# Mutating a nanobody against a hotdog fold thioesterase

The target was a hotdog fold thioesterase from Natronoglycomyces albus.

Target sequence: MSAGALGKWMGIDAIRADSTGSEARMPVEGNTQPYGLLHGGATAALCETVGSVSAMLHAGPGKIAVGVDLNITHHRPVMDGYIVAKATAAHLGRTSAVYEIVVTTEEEGKRVATARLSCTIMPDPTA

Starting nanobody, numbered sequentially along the chain: QVQLVESGGGLVRPGGSLRLSCAASGSTITAYSTGWYRQAPGKQRELVARISFVGDTDYADSVKGRFTISRDNAKNAVYLQMNSLKPEDTAVYYCNAESVFNTDLEYWGQGTQVTVSS

The predicted pose of the binder on its target:
Amino acid sequence: MSAGALGKWMGIDAIRADSTGSEARMPVEGNTQPYGLLHGGATAALCETVGSVSAMLHAGPGKIAVGVDLNITHHRPVMDGYIVAKATAAHLGRTSAVYEIVVTTEEEGKRVATARLSCTIMPDPTA
Amino acid sequence: QVQLVESGGGLVRPGGSLRLSCAASGSTITAYSTGWYRQAPGKQRELVARISFVGDTDYADSVKGRFTISRDNAKNAVYLQMNSLKPEDTAVYYCNAESVFNTDLEYWGQGTQVTVSS
Repeated sequence: MSAGALGKWMGIDAIRADSTGSEARMPVEGNTQPYGLLHGGATAALCETVGSVSAMLHAGPGKIAVGVDLNITHHRPVMDGYIVAKATAAHLGRTSAVYEIVVTTEEEGKRVATARLSCTIMPDPTA
Repeated sequence: QVQLVESGGGLVRPGGSLRLSCAASGSTITAYSTGWYRQAPGKQRELVARISFVGDTDYADSVKGRFTISRDNAKNAVYLQMNSLKPEDTAVYYCNAESVFNTDLEYWGQGTQVTVSS
């Protein structure tokens, strides 16, 4: 599944992106588990997305970044509105990049989840 | 969420040069794949040049070697340097941005007129 197709289905919207970090928002609506709470897997996908965009920007032309590990801890349920994921670089190397991600509610800034994404950087196989 | 404003169009003689600018606001340009399209009267809008969010470029065959797309992340802007202009380049030029996060999020500027004539 491409980042574009999944991001479309989940309603992910960019706030900013650069190699040192990215931010994006995502609605709870359309991303809920059966009782109407934000699905933890949707939060994880948002975290992967913001980390991977920054990792790709770090890798630059002719290279790609591939996610290796995503660790996520869910702190709070969310029932409505938007969440915001903010990735910040923890390590920017030639062959690896690591991002720490904090997820908050948009309106009140309550912490929803904490994550870490590790990526490996490799030559673009299609280049 | 991103707003795009083009500038730099005008009237120029064949063989001349122009530099188009596309200023972005509301979001960082690096969250988007960006480019230039053009539309002449009675024709379909066509791709001129694109620059991916990581900086890879692509050009229409008709402009290769004459036009150069570039991006200045600090100024949050995309540029099209147009050299060796021909009457066939006459068109309204549009800046486009497509979100790397969500491909349904596509944005267009208002356009800037380029006229190449004697």

All structures and binding changes here were predicted by a computer model, and none was measured.

1. Thr28Val replaced a hydroxyl with a methyl group in the binder's CDR1 loop. The model could not place the starting design reliably on the target, so Thr28 had no known partners. Under Thr28Val, predicted affinity moved downward. The variant had no dependable placement either, leaving no contacts to explain the drop, and the starting design was kept.

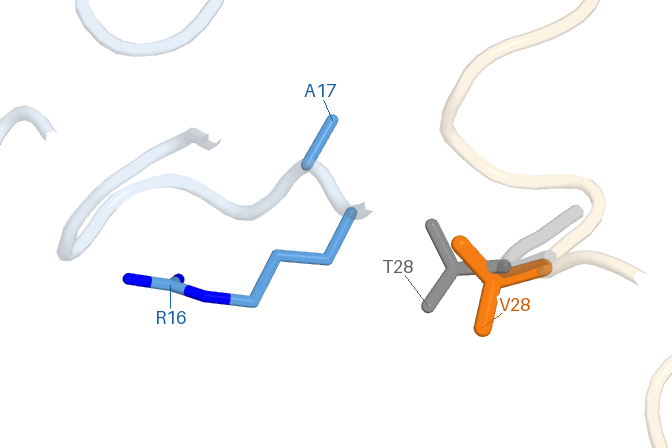
Thr28Val is shown with target Arg16 and Ala17, with the old side chain in gray, the new one in orange and target residues in blue. These views use one predicted model apiece and draw its polar contacts as dashes; the description keeps to bonds found in a majority of the models.

2. Thr28Ser kept the hydroxyl of the same unplaced threonine and removed its methyl group. The mutation was predicted to weaken binding. The binder's position remained uncertain, so the structure offered no reason, and the mutation was set aside.

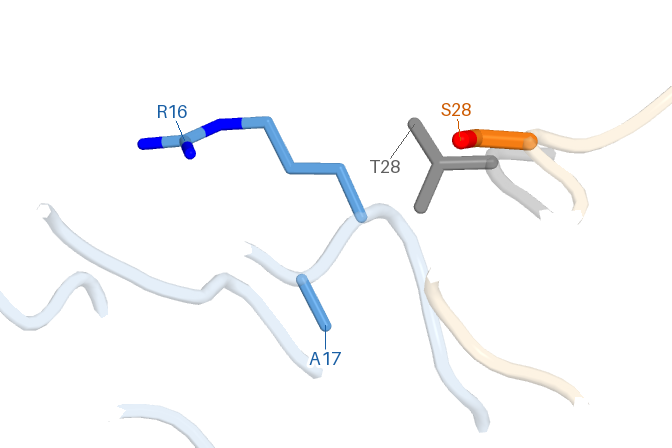
Thr28Ser is shown with target Arg16 and Ala17.

3. Asn102Gly and Leu105Tyr came together in the binder's CDR3, where neither original residue had a reliable contact. One removed a polar side chain and the other introduced an aromatic ring. With both made, modelled binding was compromised. No trustworthy complex emerged, and the effects of the two could not be separated.

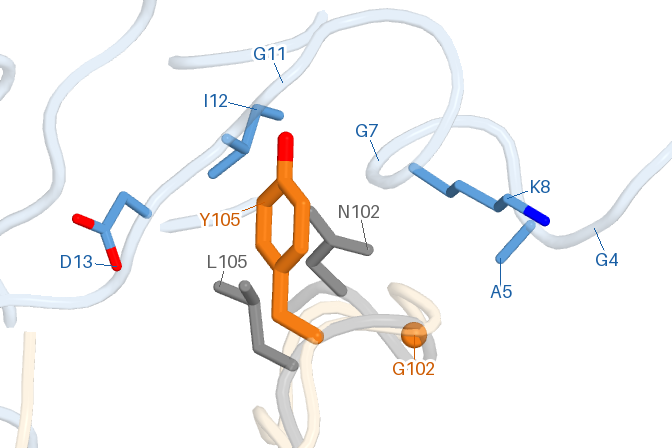
Asn102Gly and Leu105Tyr are shown with target residues including Gly7, Lys8, Ile12 and Asp13.

4. Val54Tyr put a large aromatic side chain into the binder's CDR2, in place of a valine whose partners were unknown. Modelling it suggested poorer binding to the target. The nanobody still had no clear site, so there was no telling whether the extra bulk was responsible. Valine stayed.

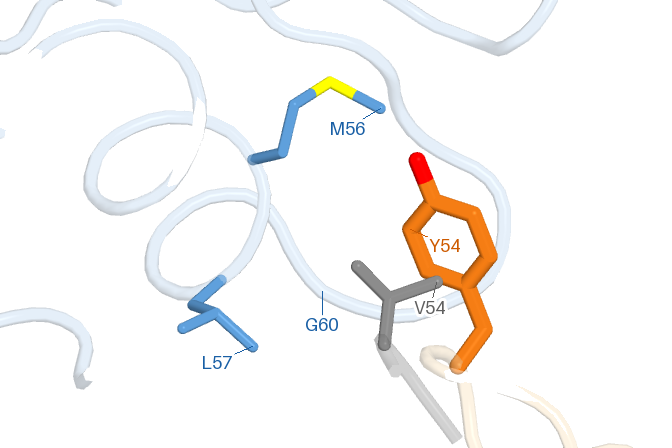
Val54Tyr is shown with target Met56, Leu57 and Gly60.

5. Thr103Leu exchanged a small polar CDR3 residue, also without established contacts, for a larger hydrophobic one. When the binder took on leucine, its expected engagement with the target was impaired. The complex was too uncertain to show why, and the mutation was dropped.

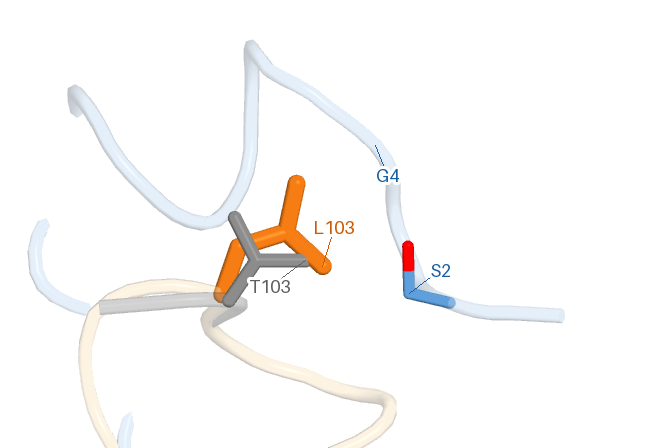
Thr103Leu is shown with target Ser2 and Gly4.

6. Thr103His replaced the same threonine with a polar ring. Carrying it, the binder was predicted to bind less well than the best design so far, which was still the starting sequence. Two larger side chains had now fared poorly here, though neither gave a structure firm enough to establish crowding as the cause.

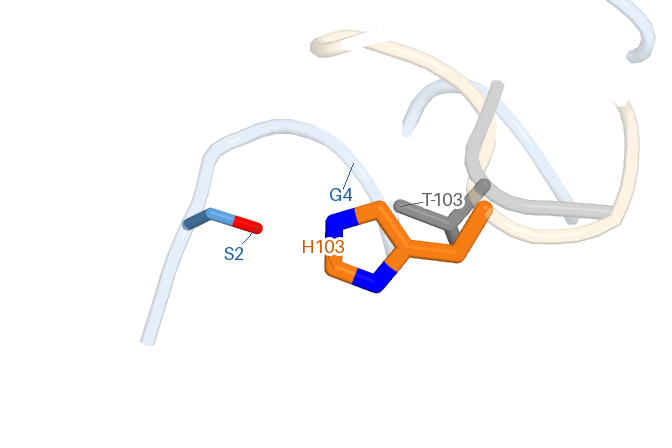
Thr103His is shown with target Ser2 and Gly4.

7. Phe101Asn traded an aromatic CDR3 side chain, as yet without known partners, for a small amide. Under this mutation, computed affinity fell. Losing hydrophobic surface might have mattered, but the binder again lacked a credible position, and phenylalanine was retained.

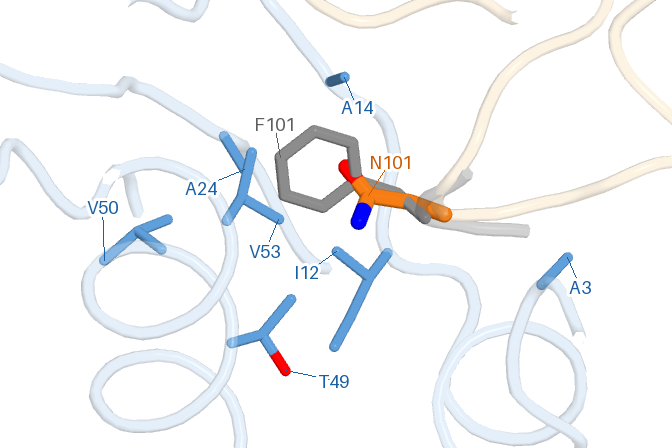
Phe101Asn is shown with target residues including Ile12, Ala14, Thr49 and Val53.

8. Ser99Asn and Thr103Ser changed two CDR3 residues of the starting design, neither with any assignable contact. Together they improved predicted binding, and the nanobody now had a defined place on the target. Its Asn99 lay against target Asp13 and Ala14, hydrogen bonding to Asp13 and to the backbone of Ala14. Its Ser103 only grazed target Lys8. An amide reaches farther than a serine hydroxyl and can both donate and accept hydrogen bonds, which may have helped anchor the loop to this strand. Neither mutation was tested alone, so the credit belonged to the pair, and both were carried forward.

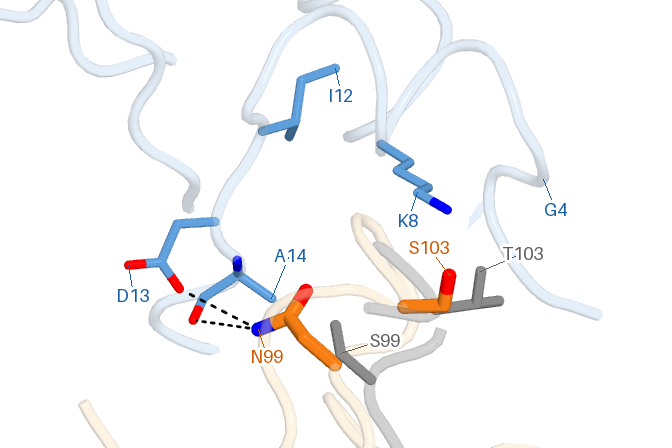
Ser99Asn and Thr103Ser are shown with target residues including Lys8, Asp13 and Ala14.

9. Thr28Ser was tried again, now on the design containing Asn99 and Ser103. Here the binder's Thr28 rested against target Arg16 and hydrogen bonded to the backbone of Ala17. With serine in its place, predicted binding was greatly improved. Ser28 kept the Arg16 contact but lost the hydrogen bond, while the binder's Ala31 gained a contact with target Ile15. Removing the methyl group may have let CDR1 settle better along the strand, although these small contact changes hardly explained so large a gain. The same mutation had fared worse in variant 2, so its benefit apparently depended on the CDR3 changes. Ser28 joined the best design so far.

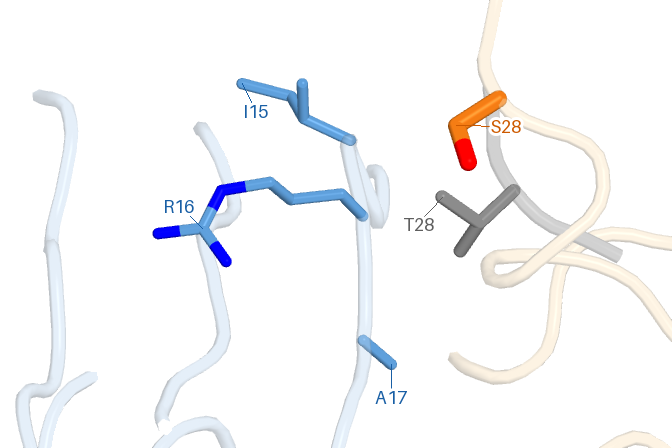
Thr28Ser is shown with target Ile15, Arg16 and Ala17.

10. Leu105Asp placed a negative charge in CDR3, where the binder's leucine had leaned against target Asp13. The calculation suggested much poorer binding, and the binder no longer had a reliable position. The likely reason was that two neighboring carboxylates repel each other, compounded by the loss of leucine's nonpolar contact. Leucine was kept.

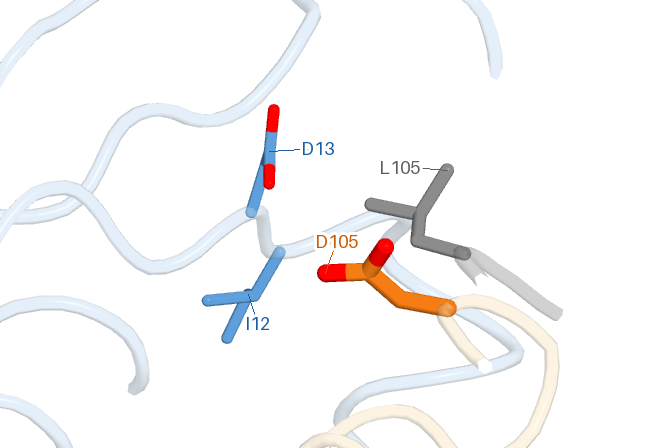
Leu105Asp is shown with target Ile12 and Asp13.

11. Phe101Glu changed a CDR3 residue that sat among target Ile12, Ala14, Ala24, Thr49, Val50 and Val53, a largely hydrophobic pocket. When the binder took on glutamate, its expected engagement was severely impaired, and the model could no longer dock it with confidence. Burying a charge among nonpolar side chains costs favorable interactions with water and offers little in return. That probably explained the result, and it would also fit the poor showing of polar asparagine in variant 7. The mutation was discarded.

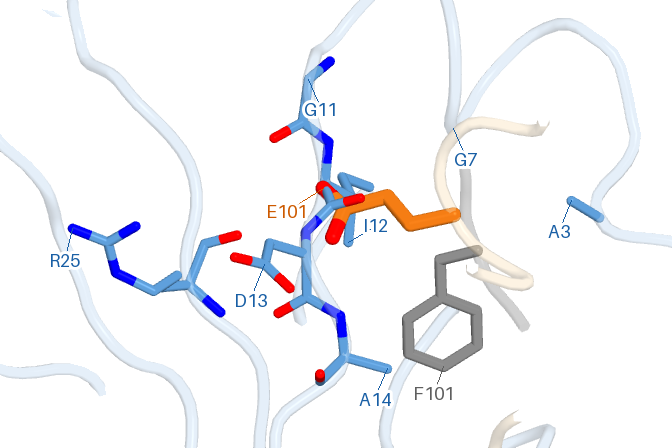
Phe101Glu is shown with the variant laid onto the earlier design's pose, near target residues including Ile12, Asp13, Ala14 and Arg25.

12. Phe101Val put a smaller, branched hydrocarbon in place of the ring occupying that same pocket. Carrying it, the binder was improved in predicted binding over the best design so far. Val101 still touched target Ile12, Ala14 and Thr49, but did not reach Ala24, Val50 or Val53. Next door, the binder's Asn102 gained a contact with target Gly7 and a hydrogen bond to the backbone of Ile12, while its Asn99 lost some packing against Asp13. The pocket seemed to need nonpolar character more than bulk, and the smaller side chain may have let the loop draw closer to the target's backbone. Val101 was carried forward.

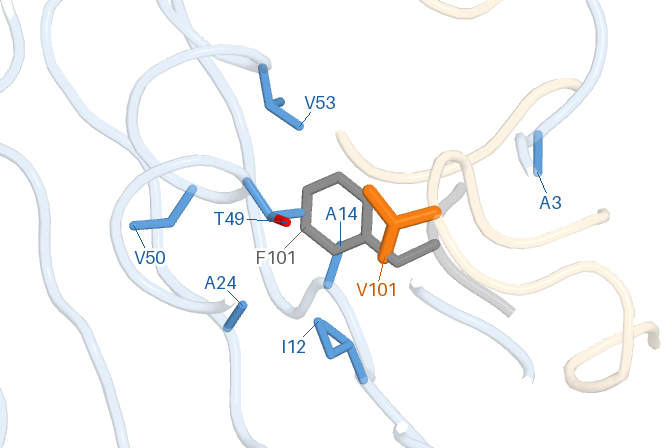
Phe101Val is shown with target residues including Ile12, Ala14, Ala24, Thr49, Val50 and Val53.

13. Ala31Leu and Asn99Ser enlarged a CDR1 residue and restored the original serine in CDR3. The binder's Ala31 had touched target Ala14, Ile15 and Arg16, and its Asn99 had hydrogen bonded to Asp13 and the Ala14 backbone. Under this pair, predicted affinity dropped sharply. Leu31 kept alanine's partners and added target Ala17, but Ser99 made no consistent contact. The binder's Ser28 lost target Arg16, and its Thr30 lost both packing and a backbone hydrogen bond with Ala17. In CDR2, Phe53, Val54 and Asp56 picked up target Met56, Gly60 and Pro61, respectively. The binder appeared to have shifted, giving up hydrogen bonds along the strand for contacts that did not compensate. Either mutation could have contributed, and neither was kept.

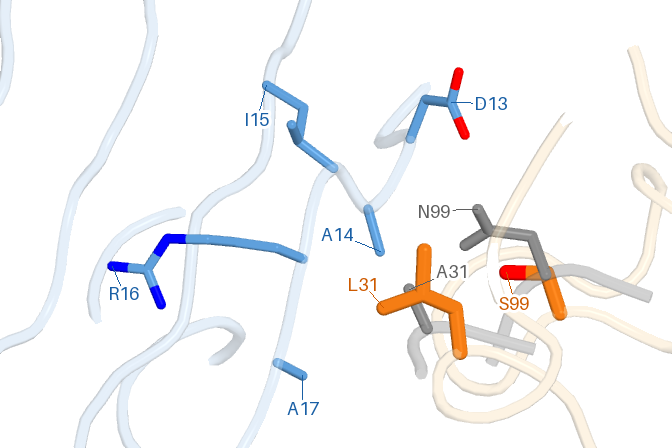
Ala31Leu and Asn99Ser are shown with the target stretch from Asp13 to Ala17.

14. Ala31Leu was next paired with Asp104Ala. The binder's Ala31 lay against target Ala14, Ile15 and Arg16, while Asp104 in CDR3 touched target Lys8 and formed a salt bridge with it. The pair weakened predicted binding, though less than the previous pair had. Leu31 touched only Ala14 and Ala17, and Ala104 stayed against Lys8 without the salt bridge. The same CDR1 losses and CDR2 gains appeared as in variant 13, suggesting that the shared leucine pushed CDR1 off the strand. Its cost could not be separated from that of the missing charge, and both mutations were dropped.

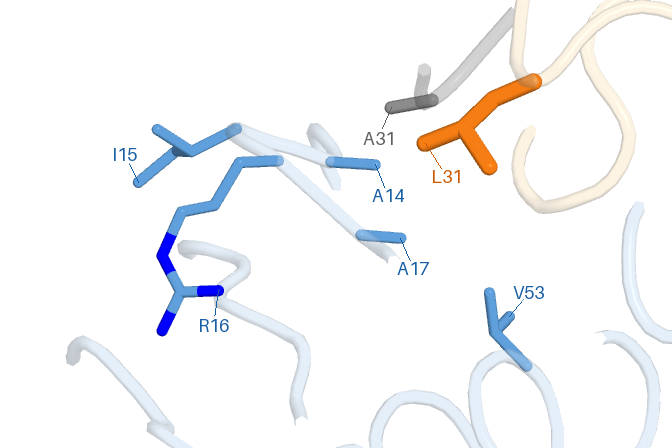
Ala31Leu is shown with target Ala14, Ile15, Arg16, Ala17 and Val53.

15. Ala31Glu introduced a longer, charged side chain at the binder alanine that contacted target Ala14, Ile15 and Arg16. With this mutation, modelled binding was badly compromised, and the binder lost its defined placement. Nearby Arg16 might have offered a charge partner, but the result, like those of both leucine variants, suggested that this spot had little room for more than a methyl group. Alanine stayed.

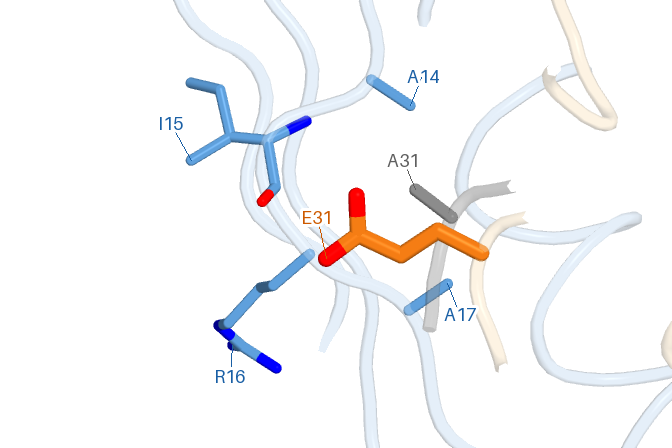
Ala31Glu is shown with target Ala14, Ile15, Arg16 and Ala17.

The best design overall was variant 12, carrying Thr28Ser, Ser99Asn, Phe101Val and Thr103Ser. It was predicted to bind far better than the starting nanobody, and its interface was modelled with confidence.

Final sequence: QVQLVESGGGLVRPGGSLRLSCAASGSSITAYSTGWYRQAPGKQRELVARISFVGDTDYADSVKGRFTISRDNAKNAVYLQMNSLKPEDTAVYYCNAENVVNSDLEYWGQGTQVTVSS

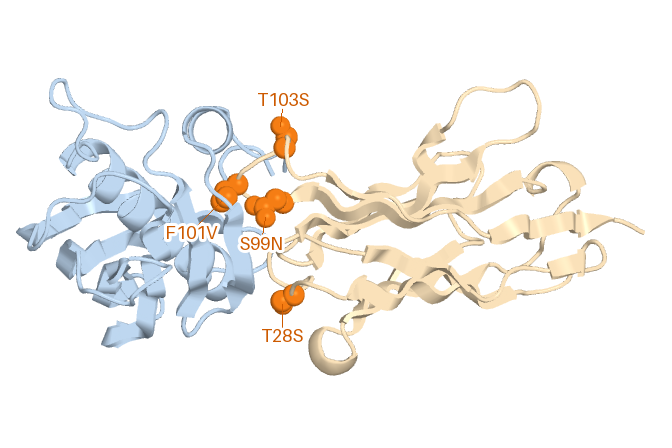
The whole final complex is shown with the target in pale blue, the binder in pale orange and the side chains that differ from the start as orange spheres.

The predictions favored a binder that followed the target's strand from Asp13 to Ala17 with small side chains and hydrogen bonds. In CDR1, Ser27 and Thr30 bonded to the backbone of target Ile15 and Ala17, Ser28 met Arg16, and Ala31 fitted closely against the strand. In CDR3, the amides of Asn99 and Asn102 suited target Asp13 and the backbone of Ala14 and Ile12, with Ser103 adopted alongside Asn99.

The modelled interface also favored a compact hydrophobic residue at binder position 101, an acid at 104 facing target Lys8, and leucine at 105 beside target Asp13. The binder's Phe53, Val54 and Val100 added nonpolar contacts with the helix bearing target Val53 and Leu57. The changes the predictions disfavored most clearly were a polar or charged residue at binder position 101, a negative charge at 105, and added bulk at 31.